# A nanobody against a fungal cupin domain

A glutamate in a surface loop stood out at this site, which was otherwise lined largely with prolines, threonines and hydrophobic side chains. The target was an (S)-ureidoglycine aminohydrolase cupin domain-containing protein from Dikarya, and the binder was a 121-residue nanobody.

Target sequence: MPMLYKPAAEGKAVRPPQIPSPGNNSFLGDTFTSDAPKEQQMSCGFYKQEKGEPLVYTYTYDEMKVILEVEGEYTITDETGYSVSVSPGDVFYFKKGTTITFKTTGYGLAFFTGLRPNGEA

Starting binder: QVQLVESGGGLVQAGGSLRLSCAASGFTSSNPDMRWYRQAPGKEREWVAAIYGANGLTYYADSVKGRFTISRDNAKNTVYLQMNSLKPEDTAVYYCNVTEQKGLLHWTHYWGQGTQVTVSA

In silico complex, binder last:
Amino acid sequence: MPMLYKPAAEGKAVRPPQIPSPGNNSFLGDTFTSDAPKEQQMSCGFYKQEKGEPLVYTYTYDEMKVILEVEGEYTITDETGYSVSVSPGDVFYFKKGTTITFKTTGYGLAFFTGLRPNGEA
Amino acid sequence: QVQLVESGGGLVQAGGSLRLSCAASGFTSSNPDMRWYRQAPGKEREWVAAIYGANGLTYYADSVKGRFTISRDNAKNTVYLQMNSLKPEDTAVYYCNVTEQKGLLHWTHYWGQGTQVTVSA
Repeated sequence: MPMLYKPAAEGKAVRPPQIPSPGNNSFLGDTFTSDAPKEQQMSCGFYKQEKGEPLVYTYTYDEMKVILEVEGEYTITDETGYSVSVSPGDVFYFKKGTTITFKTTGYGLAFFTGLRPNGEA
Repeated sequence: QVQLVESGGGLVQAGGSLRLSCAASGFTSSNPDMRWYRQAPGKEREWVAAIYGANGLTYYADSVKGRFTISRDNAKNTVYLQMNSLKPEDTAVYYCNVTEQKGLLHWTHYWGQGTQVTVSA
């Protein structure tokens, strides 16, 4: 198939698999991975976070992320202390090597594309 | 083998202080994340505080922010929880948690046996 399609009812609307993070409040799933050698693959999907312990993550790859939904406050903070309270439509570039803190008082939903193989977040 | 040895619990009057310690050994990660959780009778275990990686980022649950301080002595592989201005509501078994992770999808959790903190009115 030259074009692959995932309708919103099967992608955005479905809660992604739970990440086994200590807070049990983060959910991530890949939707598509590009057909390329592993070092060149893009993987995209959805990330949902509920209130609780922040997710602190150090990227080993580049990722772009757009915020789709927010309830309460959702903050994204880099290792220098630069912090943004996000709104739907906000776009982020997380450079390889950066440590990012994701924290919400309600929930956040985002779409991401990362330069990494499927399932290797 | 991984070992977590907790100490410092006890009985204290409201307004008092305690310092919990958790000595950790047997980990292969140079920068494990370390956390304190607590569980009161009849309640689910709840996250209290975390100290992340070698950069020392710290986060607290809203119920303890400003009263509790998490810290780490890397030379001793020991995490501490300084608990000030204690309230009867802080009465619980306190658990040390250490995690080793490979990306977002592979987490190994280690738990201590817990130490009782009782705060009398």

Numbering runs sequentially along each chain, without an antibody scheme. All structures and outcomes came from computation, not from assays.

In the starting model, binder Arg35, Tyr37 and Tyr52 made polar contacts with that glutamate, target Glu53. The binder's CDR3 loop covered target Ile19 to Pro22 and reached the C-terminal Ala121. Each step was compared with the parent sequence, the best design up to that point.

## The Glu53 loop and the C-terminus

The first step changed binder tyrosine 52 to asparagine, tyrosine 59 to methionine and glycine 103 to threonine. The tyrosines had hydrogen-bonded to target Glu53 and Thr101, respectively, while the glycine grazed target Tyr57 and Ala121. With these replacements, the binder was predicted to bind far less strongly. No reliable pose emerged, and the loss could not be assigned to any one change.

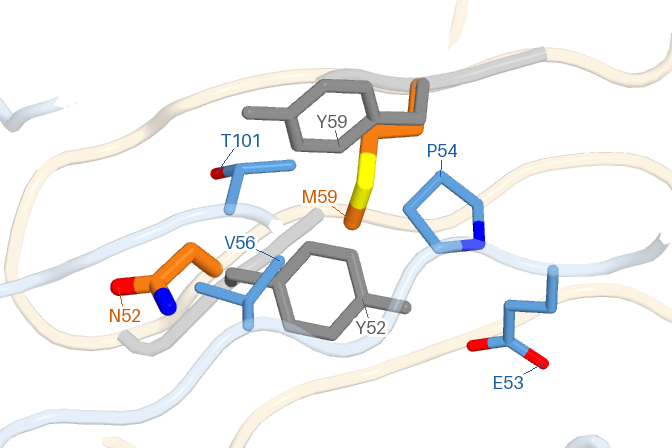
Binder tyrosine 52 to asparagine and tyrosine 59 to methionine, overlaid near target Glu53 and Thr101, with old side chains gray, new ones orange and target residues blue. Only one of the repeated predictions is pictured each time, with dashes for its possible hydrogen bonds; the text counts only contacts that most of the models share.

Next came binder asparagine 55 to glutamate, glycine 103 to arginine and leucine 104 to valine. Asn55 had brushed target Thr99, Gly103 had made little contact, and Leu104 had rested against target Ile19, Leu55, Tyr57 and Ala121. The set sharply weakened predicted binding, leaving the pose uncertain. Added charges or the shorter side chain at 104 could have been responsible.

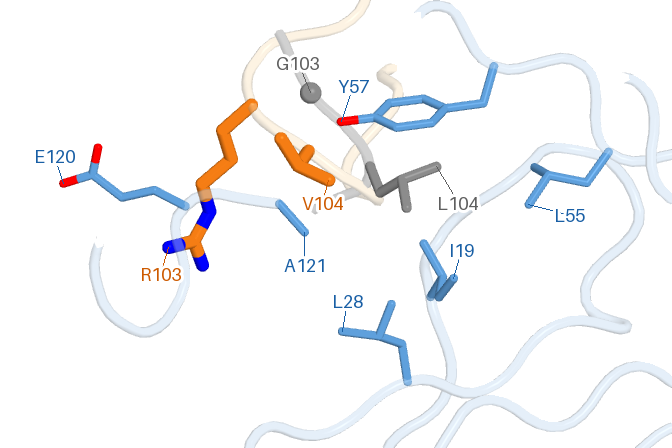
Binder glycine 103 to arginine and leucine 104 to valine, overlaid near target Leu55, Tyr57 and Ala121.

Binder arginine 35 to phenylalanine, tyrosine 52 to phenylalanine and leucine 104 to methionine followed. Arg35 had formed a salt bridge with target Glu53, Tyr52 had hydrogen-bonded to it, and Leu104 had lain by the target's C-terminus. In summary, the prediction was a major setback, with no dependable pose. Removing polar partners from the glutamate was a plausible, though unisolated, cause.

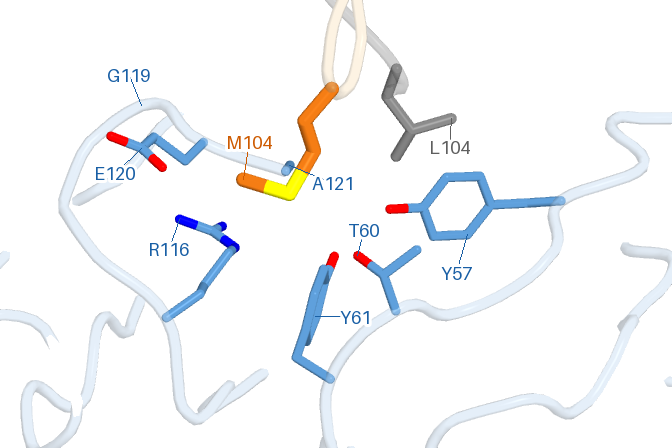
Binder leucine 104 to methionine, overlaid near target Tyr57, Glu120 and Ala121.

## Around Pro22

Binder histidine 109, which lay against target Pro22 from CDR3, was changed to aspartate. The result was probably a much worse binder, and the model could not place it with confidence. A small carboxylate would likely have been a poor substitute for a ring stacked on proline.

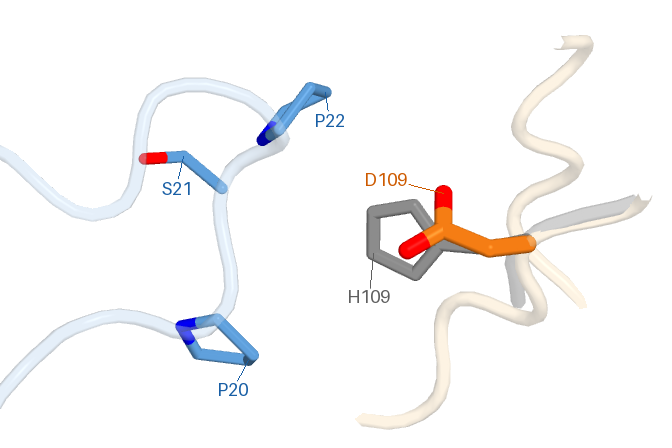
Binder histidine 109 to aspartate, overlaid beside target Pro20, Ser21 and Pro22.

The next replacement was binder threonine 99 to lysine, where the threonine had only skimmed target Pro22. So edited, the nanobody was expected to bind much less strongly. It had no settled pose, suggesting that a long, charged side chain fitted badly beside the proline.

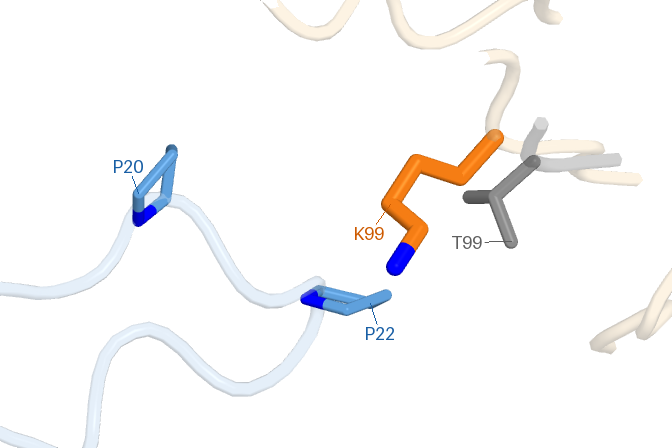
Binder threonine 99 to lysine, overlaid near target Pro20 and Pro22.

## The CDR2 face and CDR3 tip

Binder tyrosine 52 to arginine replaced a residue that had contacted target Glu53 and Val56. This greatly weakened computed binding and gave no trustworthy pose. Although arginine could in principle pair with the glutamate, binder Arg35 already did so, and another positive charge may have been unwelcome beside the nonpolar valine.

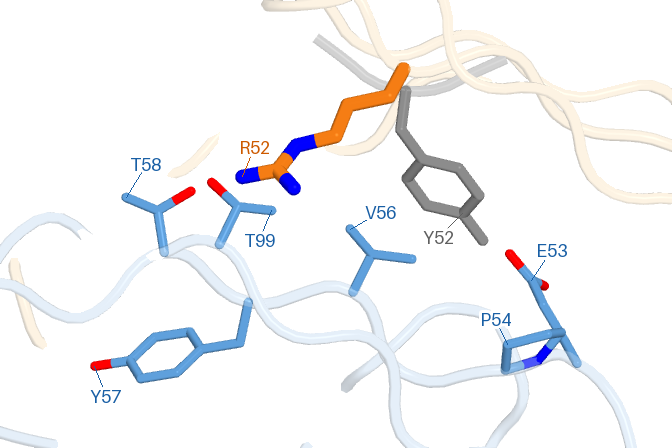
Binder tyrosine 52 to arginine, overlaid near target Glu53, Pro54 and Val56.

Another step combined binder tyrosine 59 to asparagine, leucine 104 to asparagine and leucine 105 to isoleucine. Tyr59 had covered target Pro54 and Thr101, and both leucines had touched target Ile19. The predicted outcome was a severe setback without a reliable pose. The asparagines gave up hydrophobic surface, which may have contributed.

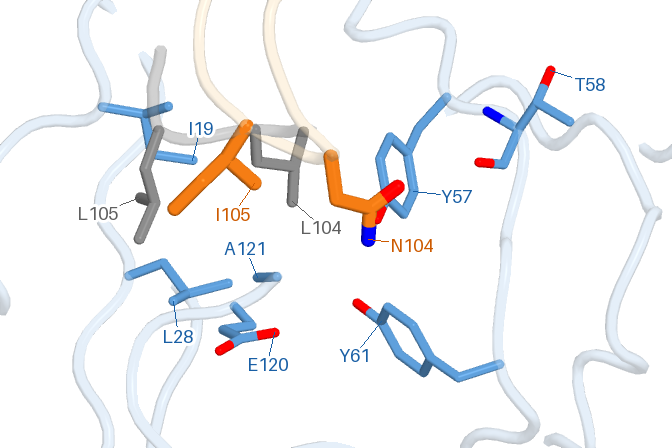
Binder leucine 104 to asparagine and leucine 105 to isoleucine, overlaid near target Ile19, Tyr57 and Ala121.

Binder tyrosine 52 to phenylalanine was then paired with leucine 57 to methionine and leucine 105 to glycine. The old residues had, in order, hydrogen-bonded to target Glu53, grazed target Thr101, and met target Ile19 and Gly119. This was probably a far worse binder, with an unresolved pose. Losing the whole side chain at 105 was one possible reason.

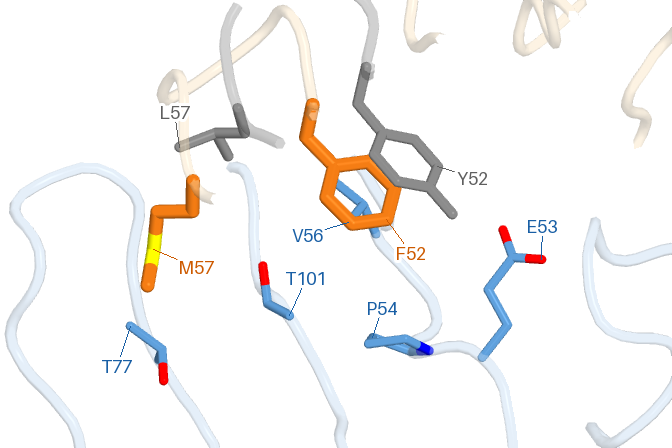
Binder tyrosine 52 to phenylalanine and leucine 57 to methionine, with target Glu53, Val56 and Thr101.

Binder asparagine 55, at the edge of the interface by target Thr99, was changed to lysine. With this replacement, the design was predicted to bind far more strongly, and it became the parent sequence. The lysine only just reached target Glu79, while binder Tyr37 and Asn97 gained packing against target Pro22 and Tyr37 hydrogen-bonded to the backbone of target Gly23. Attraction to the acidic Glu79 may have helped, but so light a contact did not fully explain the gain.

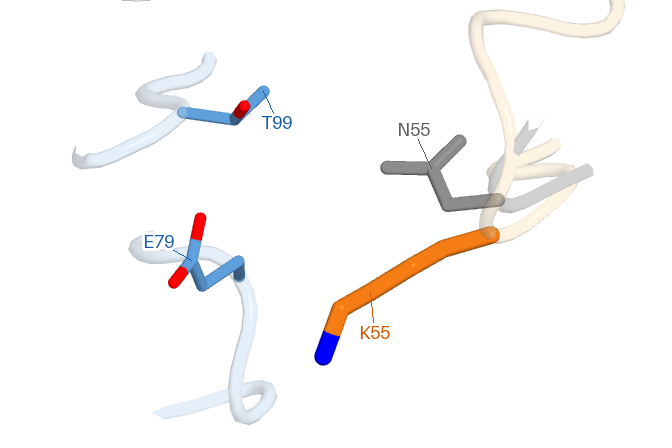
Binder asparagine 55 to lysine, with target Glu79 and Thr99.

In the new parent sequence, binder leucine 105 lay against target Gly119 and was changed to phenylalanine. The replacement substantially weakened predicted binding, and no clear pose remained. The rigid ring may have been too bulky so close to the target backbone.

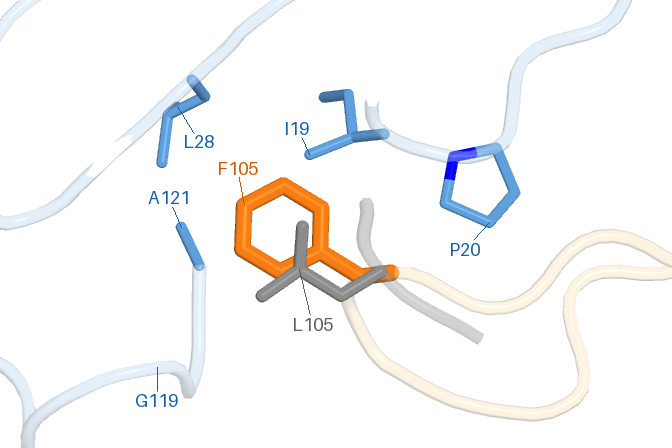
Binder leucine 105 to phenylalanine, with target Ile19, Gly119 and Ala121.

Binder proline 32 to leucine, aspartate 33 to asparagine and leucine 104 to proline were made together. The CDR1 pair had lacked steady target contacts, whereas Leu104 had met target Ile19, Leu55 and Tyr57 and shared a backbone hydrogen bond with target Ala121. The computed result was an improvement, and all three were carried forward.

Binder Pro104 now made a backbone hydrogen bond to target Tyr57 and sat against Glu120 and Ala121. Binder Asn33 grazed target Val56, Leu32 stayed clear, and Lys55 reached target Thr80. Binder Tyr37 traded its recent contacts at target Pro22 and Gly23 for packing on Glu53. A stiffer CDR3 or the loss of a negative charge could have helped, but neither was tested alone.

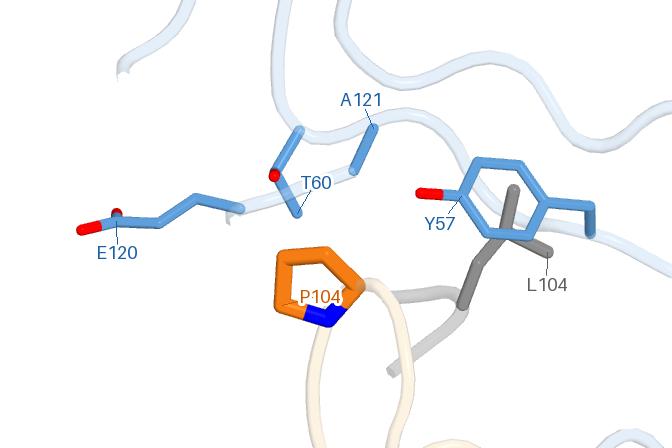
Binder leucine 104 to proline, with the earlier binder overlaid, beside target Tyr57, Glu120 and Ala121.

## The Pro22 and Pro54 surfaces

Binder threonine 99, by now resting on target Pro22, was changed to valine. This was probably a neutral change, and threonine was retained. Valine touched the proline more lightly, and some packing at target Glu53 and Pro54 was lost. Given the earlier lysine result, a compact, uncharged side chain seemed to matter more than the hydroxyl.

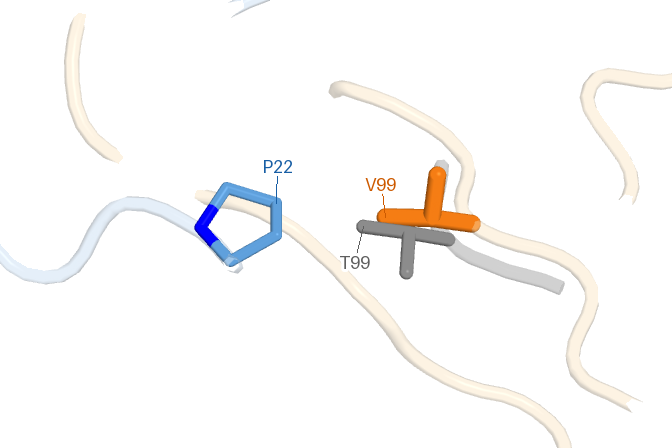
Binder threonine 99 to valine, with target Pro22.

Binder tryptophan 107 to tyrosine altered a residue that spanned target Pro20, Ser21, Pro22, Leu55 and Tyr57. With tyrosine there, the nanobody was predicted to bind far less strongly and lacked a credible pose. The smaller ring presumably could not bridge the proline loop and the neighboring strand as the indole had.

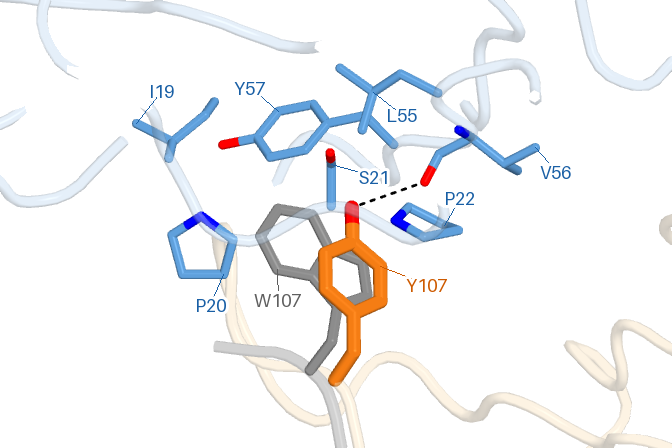
Binder tryptophan 107 to tyrosine, with target Pro20 to Pro22, Leu55 and Tyr57.

Binder tyrosine 59, lying on target Pro54 and Thr101, was changed to histidine. The replacement markedly weakened modelled binding. Histidine kept both contacts, but binder Tyr52 lost touch with target Pro54, and binder Lys65 came near the like-charged target Lys103. That repulsion may have contributed, although the contacts explained the size of the drop poorly.

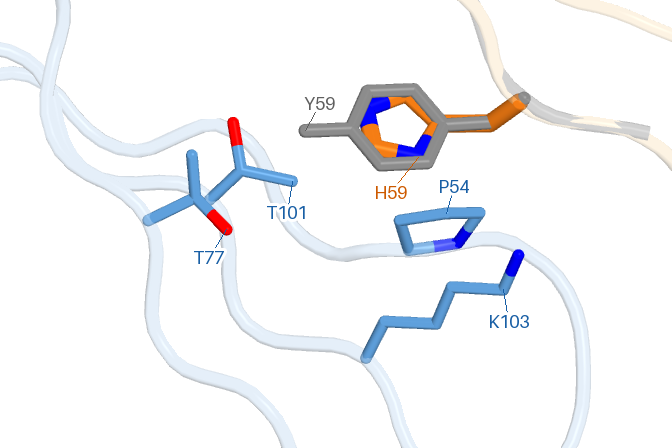
Binder tyrosine 59 to histidine, with target Pro54, Thr101 and Lys103.

Binder tyrosine 52 to isoleucine came next. In this parent sequence, the tyrosine packed against target Pro54 and Val56 and no longer hydrogen-bonded to Glu53. The prediction amounted to an improvement, and the variant became the parent sequence. Isoleucine kept only the Val56 contact, which suggested that a branched aliphatic group suited the valine. Earlier replacements here had been made in a different background, and only arginine had been tested alone.

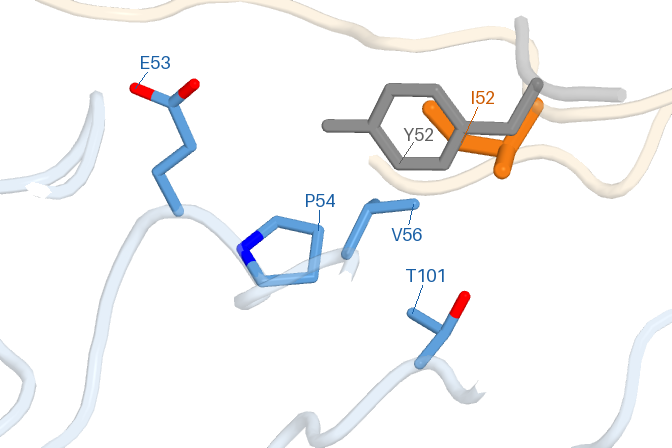
Binder tyrosine 52 to isoleucine, with target Glu53, Pro54 and Val56.

Binder tyrosine 59, then in contact with target Pro54, Thr101 and Lys103, was changed to serine. The variant was probably a worse binder and was not kept. Serine still touched Pro54 and Lys103, while binder Leu57 moved from target Gly81 to Thr101 and binder Thr58 gained a backbone hydrogen bond to target Lys103. These adjustments apparently did not make up for tyrosine's broad ring.

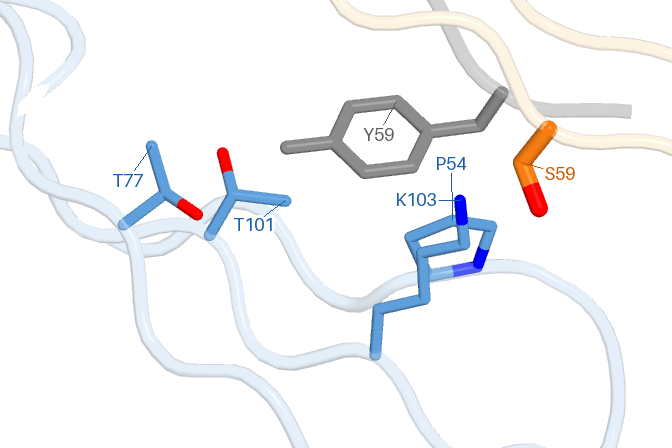
Binder tyrosine 59 to serine, with target Pro54, Thr101 and Lys103.

## The interface as a whole

The best design carried Leu32, Asn33, Ile52, Lys55 and Pro104. It had a confidently modelled interface and was predicted to bind far better than the starting nanobody.

Final binder: QVQLVESGGGLVQAGGSLRLSCAASGFTSSNLNMRWYRQAPGKEREWVAAIIGAKGLTYYADSVKGRFTISRDNAKNTVYLQMNSLKPEDTAVYYCNVTEQKGPLHWTHYWGQGTQVTVSA

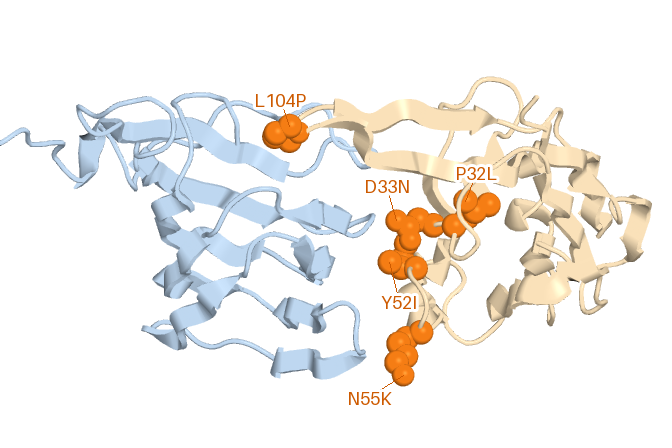
The final complex, with the target pale blue, the binder pale orange and side chains that differ from the start as orange spheres.

The predictions favored a binder that covered the target's prolines with rings: Trp107 across Pro20 to Pro22, His109 on Pro22, and Tyr59 over Pro54 and Thr101. A compact threonine or valine suited binder position 99. Target Glu53 remained paired with binder Arg35 and Tyr37, though neither was tested alone. Isoleucine was favored at binder position 52 against target Val56, and lysine at 55 near target Glu79 and Thr80. By the target's C-terminus, the models favored leucine at binder position 105 and accommodated proline at 104.

The predictions argued against aspartate or lysine beside target Pro22, arginine at binder position 52, phenylalanine at 105, and smaller side chains at 59 or 107.